The target is peptidylprolyl isomerase from Winogradskyella sp.

Target sequence: MKYLLSIILIVSIPFVTNAQDKAEEISPQLIEANANDITSEYNKKLFLTGVQLPLFKKKVSEFLYKAEGIKNSLSGKEKLDALYLLQTEEAKYMQDILTQTQYRQYLKLRSNIQPLERS

Starting minibinder sequence: SVLARKKRAAERLIAALRRLPPEAHKYIKGLRDAESPEDLEFVLENIAEMYGGNAEVMRRIREVRNA

Predicted complex (target, then binder):
């Protein structure tokens, strides 16, 4: 019986699949790779020193961990509001790491390098 | 174009940077790789912050800004 019953069983993949997508822990290796890429994009414009670079990357990595948690637990406006607040806190820490010139440039670069929402 | 004119003016700034220790040379790549006048100005701002006490460097920066 190759008709509708076989097709229906395939199509009826349960909601449990979506819940199981959330069972995966945040990958430290993926976070580290993304932090390296993001830091590299900023460094093309900011000319970070040998002391600034690891500090900057550490804060990017911390942001990415927290942002992933927000994306996994919130949606819509609540997600965007939480991500905006998190980005504001990241900027406060970056101000302590960067020179005044670098910080002003960092704020201008954020929307391109670290957009809050991907469509 | 504005960018091309400013990059031609930047060659004198590049020459000044080459006479500095090797840590200044990262800005040479930034000047040559700039894709817009805004990118170029970002590089100039960083050079000026680091080398603001160097009269020749600051003169060359003003030439690029005014080009």
């Amino acid at each position: 019986m190759k008709y509708l019953l076989s097709i229906i069983l395939i199509v009826s993949i349960p909601f449990v699949t979506n819940a199981q997508d959330k069972a995966e822990e945040i990958s430290p290796q993926l976070i580290e790779a993304n932090a390296n890429d993001i830091t590299s994009e900023y460094n093309k414009k900011l000319f970070l020193t040998g002391v600034q670079l690891p500090l900057f990357k550490k804060k990017v990595s911390e942001f990415l961990y927290k942002a992933e948690g927000i994306k996994n637990s919130l949606s819509g406006k609540e997600k965007l509001d939480a991500l905006y607040l998190l980005q504001t806190e990241e900027a406060k820490y970056m101000q302590d790491i960067l020179t005044q010139t670098q910080y002003r440039q960092y704020l201008k670069l954020r929307s391109n390098i670290q957009p809050l929402e991907r469509s | 174009s504005v960018l091309a004119r400013k990059k031609r003016a930047a060659e004198r700034l590049i020459a000044a940077l080459r006479r500095l220790p090797p840590e200044a040379h990262k800005y040479i790549k930034g000047l040559r790789d700039a894709e817009s006048p805004e990118d170029l100005e970002f590089v100039l701002e960083n050079i000026a912050e680091m080398y603001g006490g160097n009269a020749e460097v600051m003169r060359r920066i003003r030439e690029v800004r005014n080009a």

All structures and binding outcomes here are computational predictions, and none has been measured.

The first mutant changes V to A at position 43, in the binder's third helix. By the model, it is much less likely to bind than the parent sequence. V43 packs against the target's F47, an aromatic residue on a loop, and with alanine in its place the binder has no reliably predicted position on the target. Alanine lacks the methyl branches of valine, so it probably leaves a gap beside the ring. The mutation is discarded.

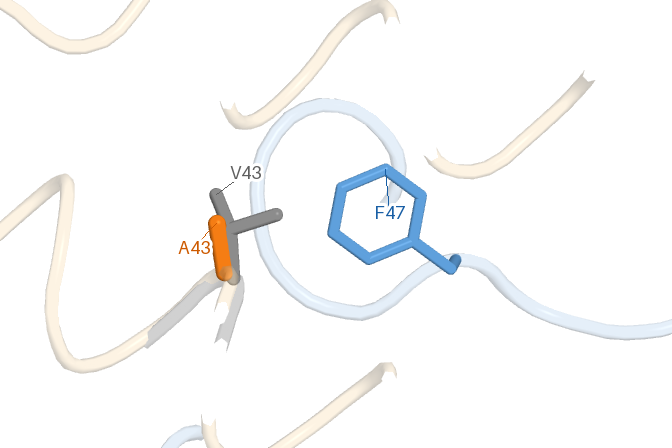
V to A at position 43, overlaid on the parent's pose near the target's F47, with the old side chain gray, the new one orange and the target's residues blue. In every panel, a dashed line is a polar contact in that particular model; the text follows the consensus of the predictions, so the two can differ.

Further along the same helix, the next mutant changes E to L at position 49. Its predicted chance of binding falls sharply. E49 hydrogen bonds to the target's T99 and T101, including the backbone of T101, and also packs against T99. Leucine offers similar bulk but cannot accept hydrogen bonds from threonine hydroxyls or a backbone amide. That loss may be why the model cannot settle on a bound arrangement. The parent sequence keeps E49.

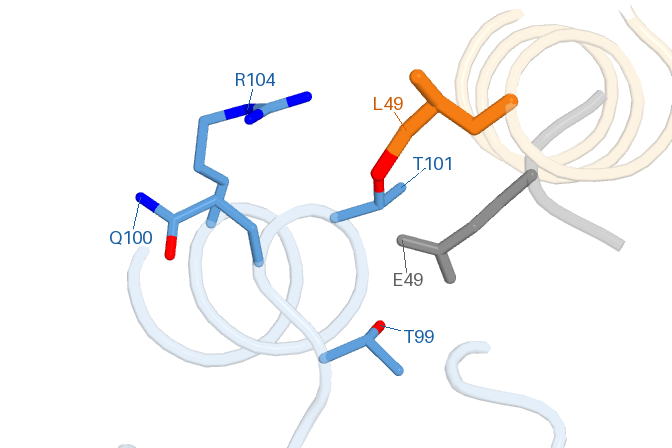
E to L at position 49, with the target's T99, Q100, T101 and R104.

Another mutant in the third helix changes N to L at position 46, and the model rates it more likely to bind. N46 packs only against the target's F47, whereas leucine keeps that contact and also reaches the target's T101 and Q102. Its branched hydrocarbon side chain plausibly fills the space between the ring and these helical residues better, without the cost of burying a polar amide. This mutant becomes the parent sequence.

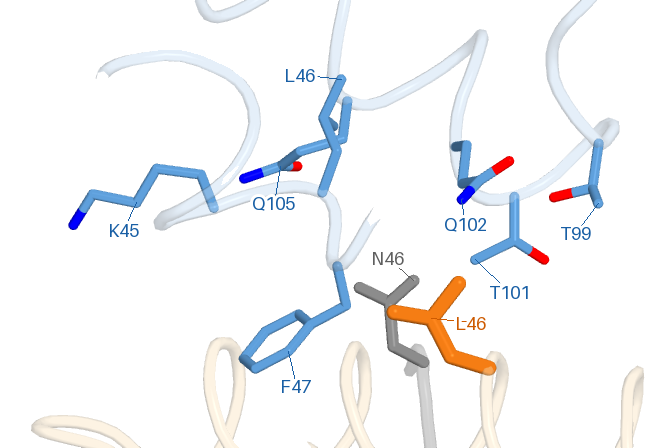
N to L at position 46, with the target's K45, L46, F47, T99, T101, Q102 and Q105.

Two mutations now come together, E to S at position 45 and E to R at position 49. Binding becomes far less likely in the model. In the parent sequence, E45 packs against the target's T101 and forms a salt bridge with its R104, while E49 hydrogen bonds and packs with T99 and T101. The mutant has no dependable docked structure. Serine removes the partner of R104, and arginine puts a positively charged hydrogen bond donor where an acceptor sat. Either could be responsible, and neither is kept.

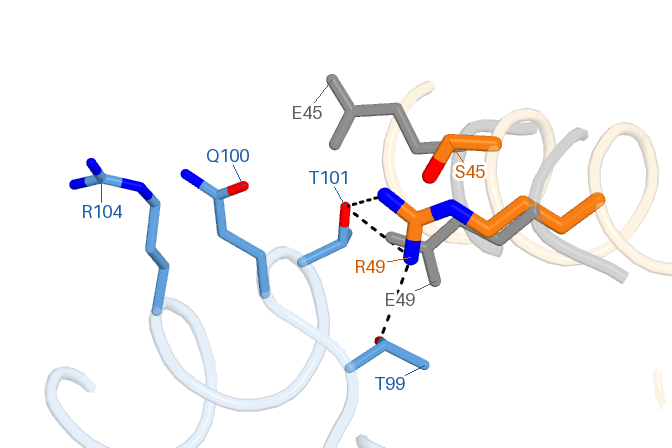
E to S at position 45 and E to R at position 49, with the target's T99, Q100, T101 and R104.

Changing D to E at position 39, also in the third helix, leaves the predicted likelihood of binding about the same. D39 forms a salt bridge with the target's K45 in the starting design, but in the current parent sequence it has no consistent contact with the target, and neither does glutamate. Lengthening an acid that is not engaged seems to matter little, so D39 stays.

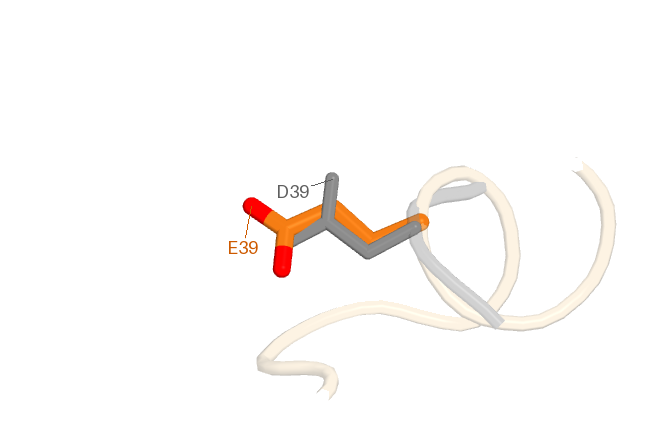
D to E at position 39, with no target residue near enough to be drawn.

A mutant with E to N at position 49 is much less likely to bind, according to the model. Glutamate's hydrogen bonds and packing with the target's T99 and T101 give way to a glancing contact with those residues. Asparagine can form hydrogen bonds, but it is shorter and uncharged. Polarity alone appears insufficient here, and reach, negative charge or both may be needed. The parent sequence is unchanged.

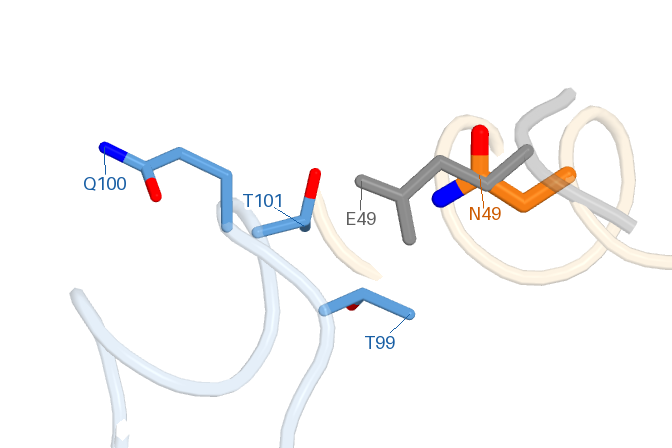
E to N at position 49, with the target's T99, Q100 and T101.

In the binder's second helix, the next mutation is Y to F at position 27. The model finds this mutant less likely to bind. Both rings pack against the target's F47, so the contacts do not explain the decline. The only chemical difference is tyrosine's hydroxyl, which might help position the ring or support the binder's own fold. Y27 is retained.

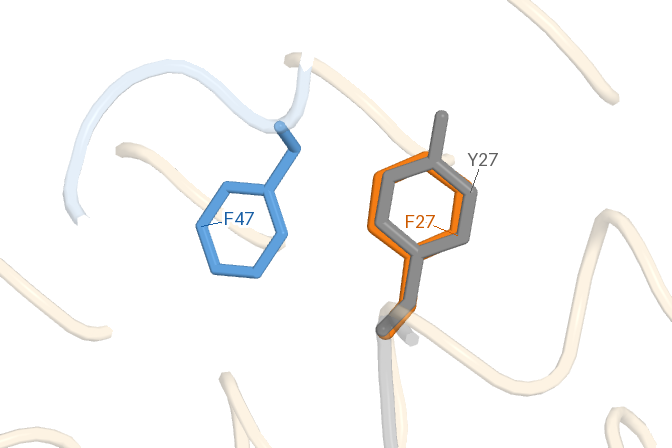
Y to F at position 27, beside the target's F47.

With E to S at position 49, the modelled chance of binding drops steeply. Serine makes no lasting contact with the target, where glutamate bonds to and packs against T99 and T101. Its hydroxyl probably lies too close to the binder's helix to reach them. Together with the leucine and asparagine mutants, this suggests that the position needs both length and a strong hydrogen bond acceptor. The mutant is set aside.

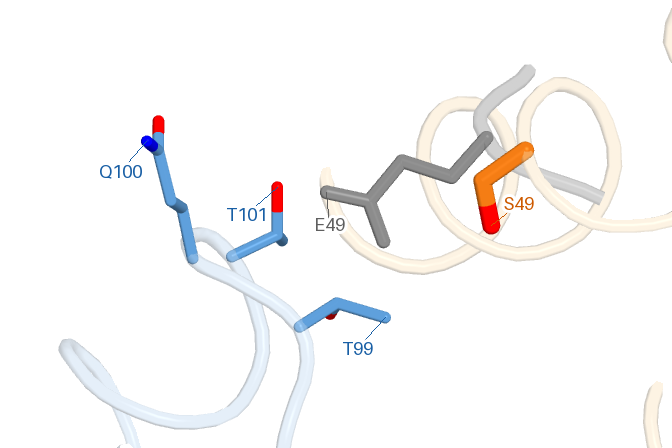
E to S at position 49, with the target's T99, Q100 and T101.

The next mutant combines G to V at position 30, in the second helix, with L to H at position 46. It is far less likely to bind by the model. In the parent sequence, G30 only grazes the target's F47, while the binder's L46 packs against F47, T101 and Q102. The mutant cannot be placed on the target with confidence. Valine may crowd a space that glycine leaves open, and histidine's flat, polar ring may fit poorly where leucine sat. The two effects cannot be separated, and both mutations are dropped.

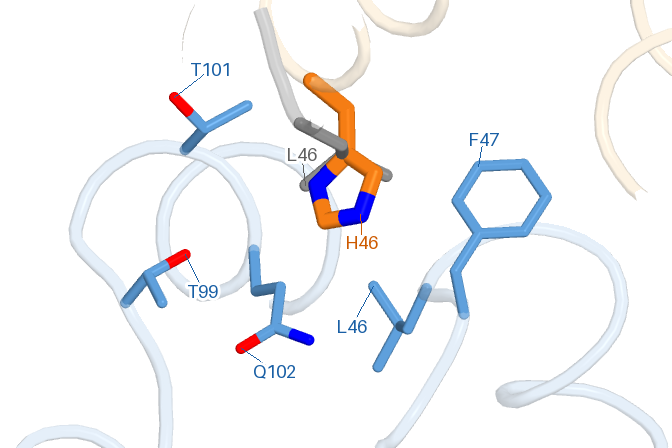
L to H at position 46, with the target's L46, F47, T99, T101 and Q102.

F to D at position 42, in the third helix, comes with G to P at position 52, in a binder loop. The predicted likelihood of binding rises. F42 packs against the target's L46, T101 and Q105. D42 keeps the packing with Q105, adds a hydrogen bond to it involving the backbone, and forms a salt bridge with the target's K108. Neighbouring binder residues gain contacts too: E45 hydrogen bonds to Q105, and the binder's L46 now also packs against the target's L46 and Q105.

A small acid plausibly suits this polar, positively charged stretch of target helix, and removing the large ring may let the binder settle closer. Position 52 has no stable target contact as either residue, but proline could stiffen the loop, so the gain belongs to the pair. Both mutations enter the parent sequence.

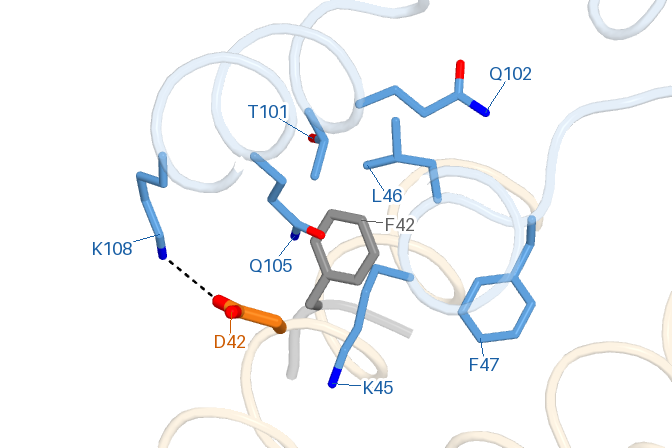
F to D at position 42, with the target's K45, L46, F47, T101, Q102, Q105 and K108.

Back in the second helix, K to W at position 26 gives a mutant that the model considers much less likely to bind. K26 packs against the target's F47 and hydrogen bonds to its backbone, as a flexible hydrocarbon chain with an amino tip is well able to do. Tryptophan loses the bond and only brushes F47, and the binder's V43 loses its packing on that residue too. The bulky ring may disturb the fit around F47 as a whole. K26 remains.

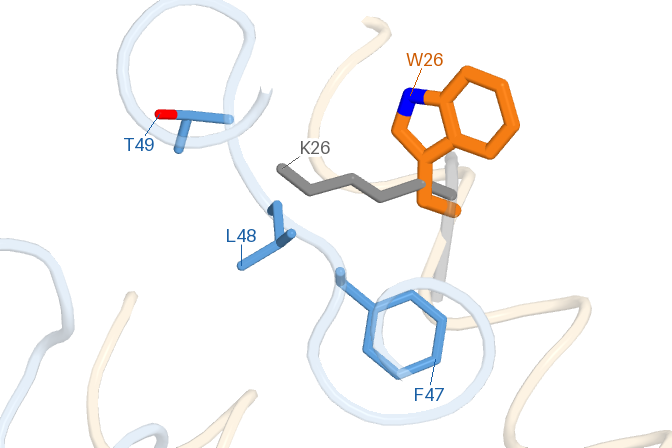
K to W at position 26, with the target's F47, L48 and T49.

A double mutant changes E to Q at position 45 and L to K at position 46. Binding is predicted to be far less likely. In the parent sequence, E45 forms a salt bridge with the target's R104 and a hydrogen bond with Q105, and the binder's L46 nestles among the target's L46, F47, T101, Q102 and Q105. The mutant yields no trustworthy complex. Glutamine gives up the negative charge, while lysine brings a positive one into a closely packed site. Both are plausible causes, and neither mutation is carried forward.

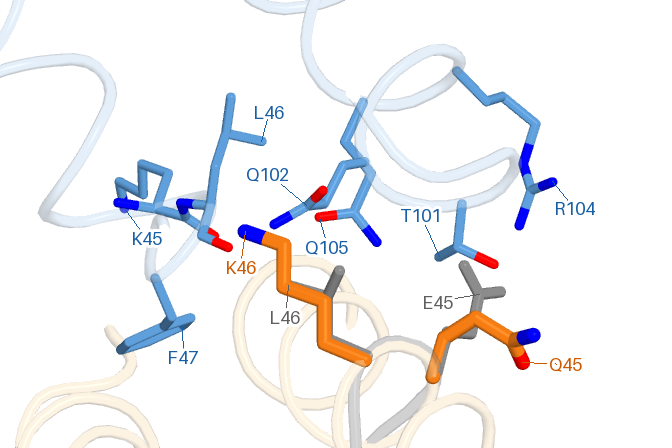
E to Q at position 45 and L to K at position 46, overlaid on the parent's pose with the target's K45, L46, F47, T101, Q102, R104 and Q105.

Pairing A to V at position 16, in the first helix, with D to E at position 39 makes the binder about as likely to bind as before, by the model. Position 16 has no regular target contact in either form. D39 now lightly touches the target's K45, and the longer glutamate forms a salt bridge with it. A new salt bridge need not bring a gain, perhaps because water competes for charges at the rim of an interface. The parent sequence stays as it is.

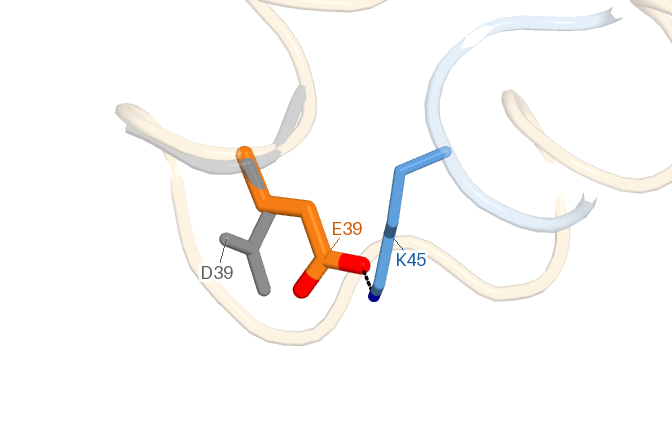
D to E at position 39, beside the target's K45.

The next mutant carries K to W at position 26 and V to Y at position 43. Its chance of binding is much lower in the model. Both original residues pack against the target's F47, with K26 also bonding to its backbone, and the mutant has no well-defined binding mode. Two large rings may overfill this space. However, W26 alone already causes a large drop, so little can be concluded about Y43. Neither is adopted.

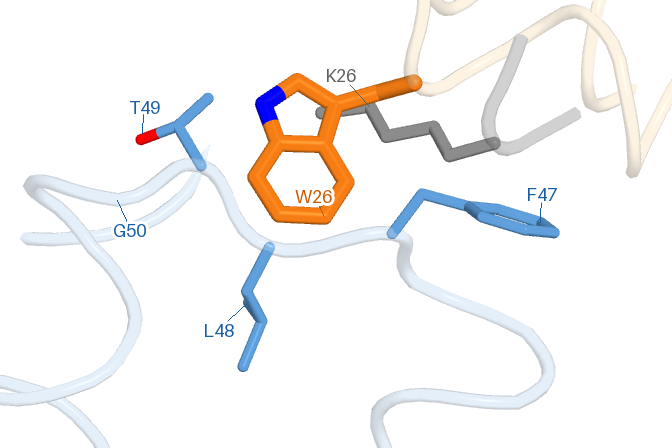
K to W at position 26, with the target's F47, L48, T49 and G50.

Changing L to T at position 46 makes predicted binding far less likely. Leucine packs against the target's L46, F47, T101, Q102 and Q105, whereas threonine merely skims L46, F47 and T101. The binder's D42 and E45 also lose their hydrogen bonds to Q105. Threonine is shorter, more polar and less favorable in a helix. The wider losses suggest that leucine both fills the site and holds its neighbours in place, and it stays in the parent sequence.

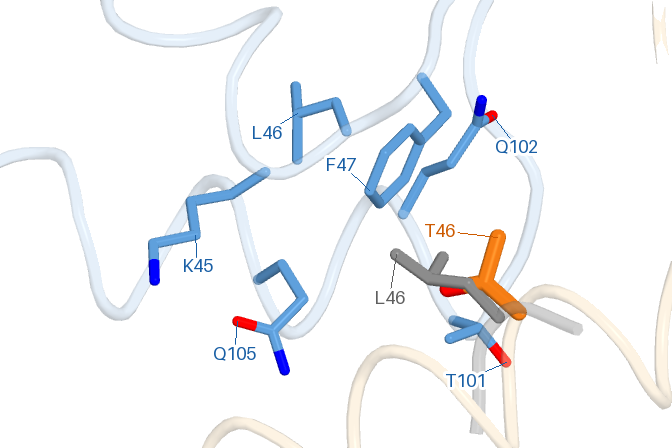
L to T at position 46, with the target's K45, L46, F47, T101, Q102 and Q105.

D to S at position 42 is combined with E to A at position 45, and the model judges the mutant much less likely to bind. The salt bridges from D42 to the target's K108 and from E45 to its R104 disappear, along with the hydrogen bonds to Q105. Serine keeps only a faint contact with Q105, and alanine with T101. This points to a need for negative charge opposite the target's basic side chains, although it does not show which acid matters more. Both acids are retained.

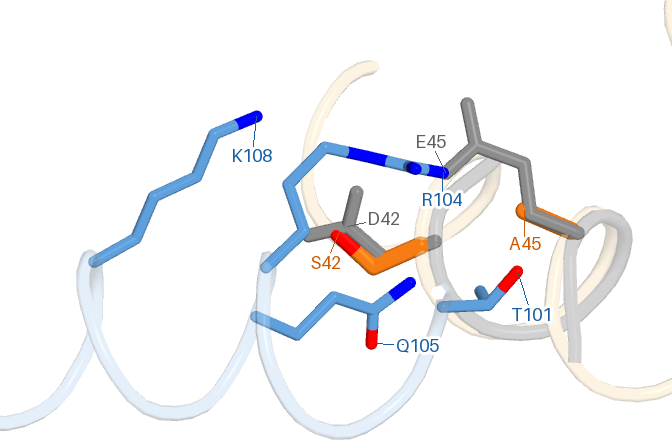
D to S at position 42 and E to A at position 45, with the target's T101, R104, Q105 and K108.

Another mutant changes K to H at position 7, in the first helix, and D to E at position 39. By the model, it is more likely to bind. The contacts offer no explanation: position 7 has no persistent target contact before or after, and either acid at position 39 only grazes the target's K45. E39 brought no clear gain in earlier mutants, which hints at an indirect effect of H7, but H7 is not tested alone. Both mutations are carried forward.

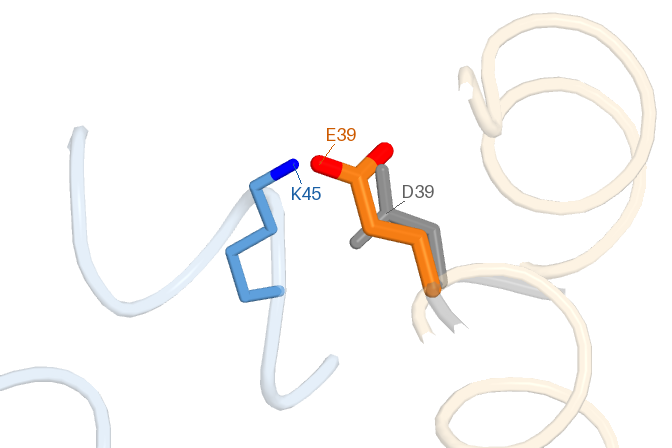
D to E at position 39, near the target's K45.

This mutant is the best design of the run. It differs from the start by H7, E39, D42, L46 and P52, has a confidently predicted interface, and is far more likely to bind than the starting design according to the model.

Final sequence: SVLARKHRAAERLIAALRRLPPEAHKYIKGLRDAESPEELEDVLELIAEMYPGNAEVMRRIREVRNA

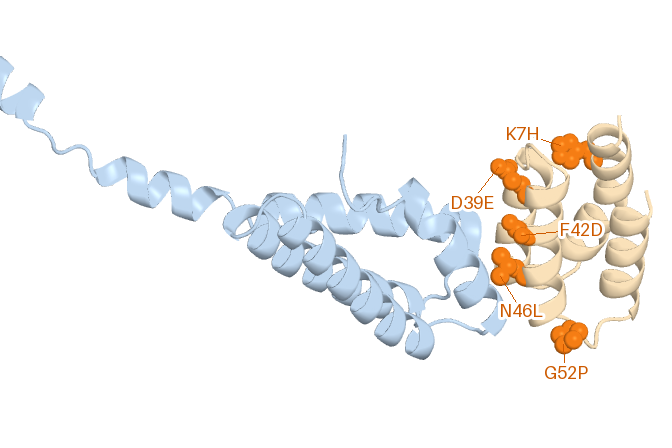
The whole final complex, with the target pale blue, the binder pale orange and the side chains that differ from the start as orange spheres.

The predictions favor a binder that fits closely around the target's F47. That means lysine at binder position 26 to lie against the ring and bond to its backbone, tyrosine at 27, valine at 43, and leucine at 46 to span the space between F47 and the neighbouring target helix. Around this core they favor acids: glutamate at 49 for the target's T99 and T101, glutamate at 45 for R104 and Q105, and aspartate at 42 for Q105 and K108. The evidence for 42 and 45 comes only from paired mutations. Position 39 accepts either acid, and any contribution from H7 or P52 appears indirect.

The predictions argue against shrinking V43, removing the hydroxyl of Y27, placing tryptophan at 26, or using a short or polar residue at 46. They also disfavor neutralizing the acids that face R104 and K108, and replacing E49 with a side chain that lacks its reach or its carboxylate.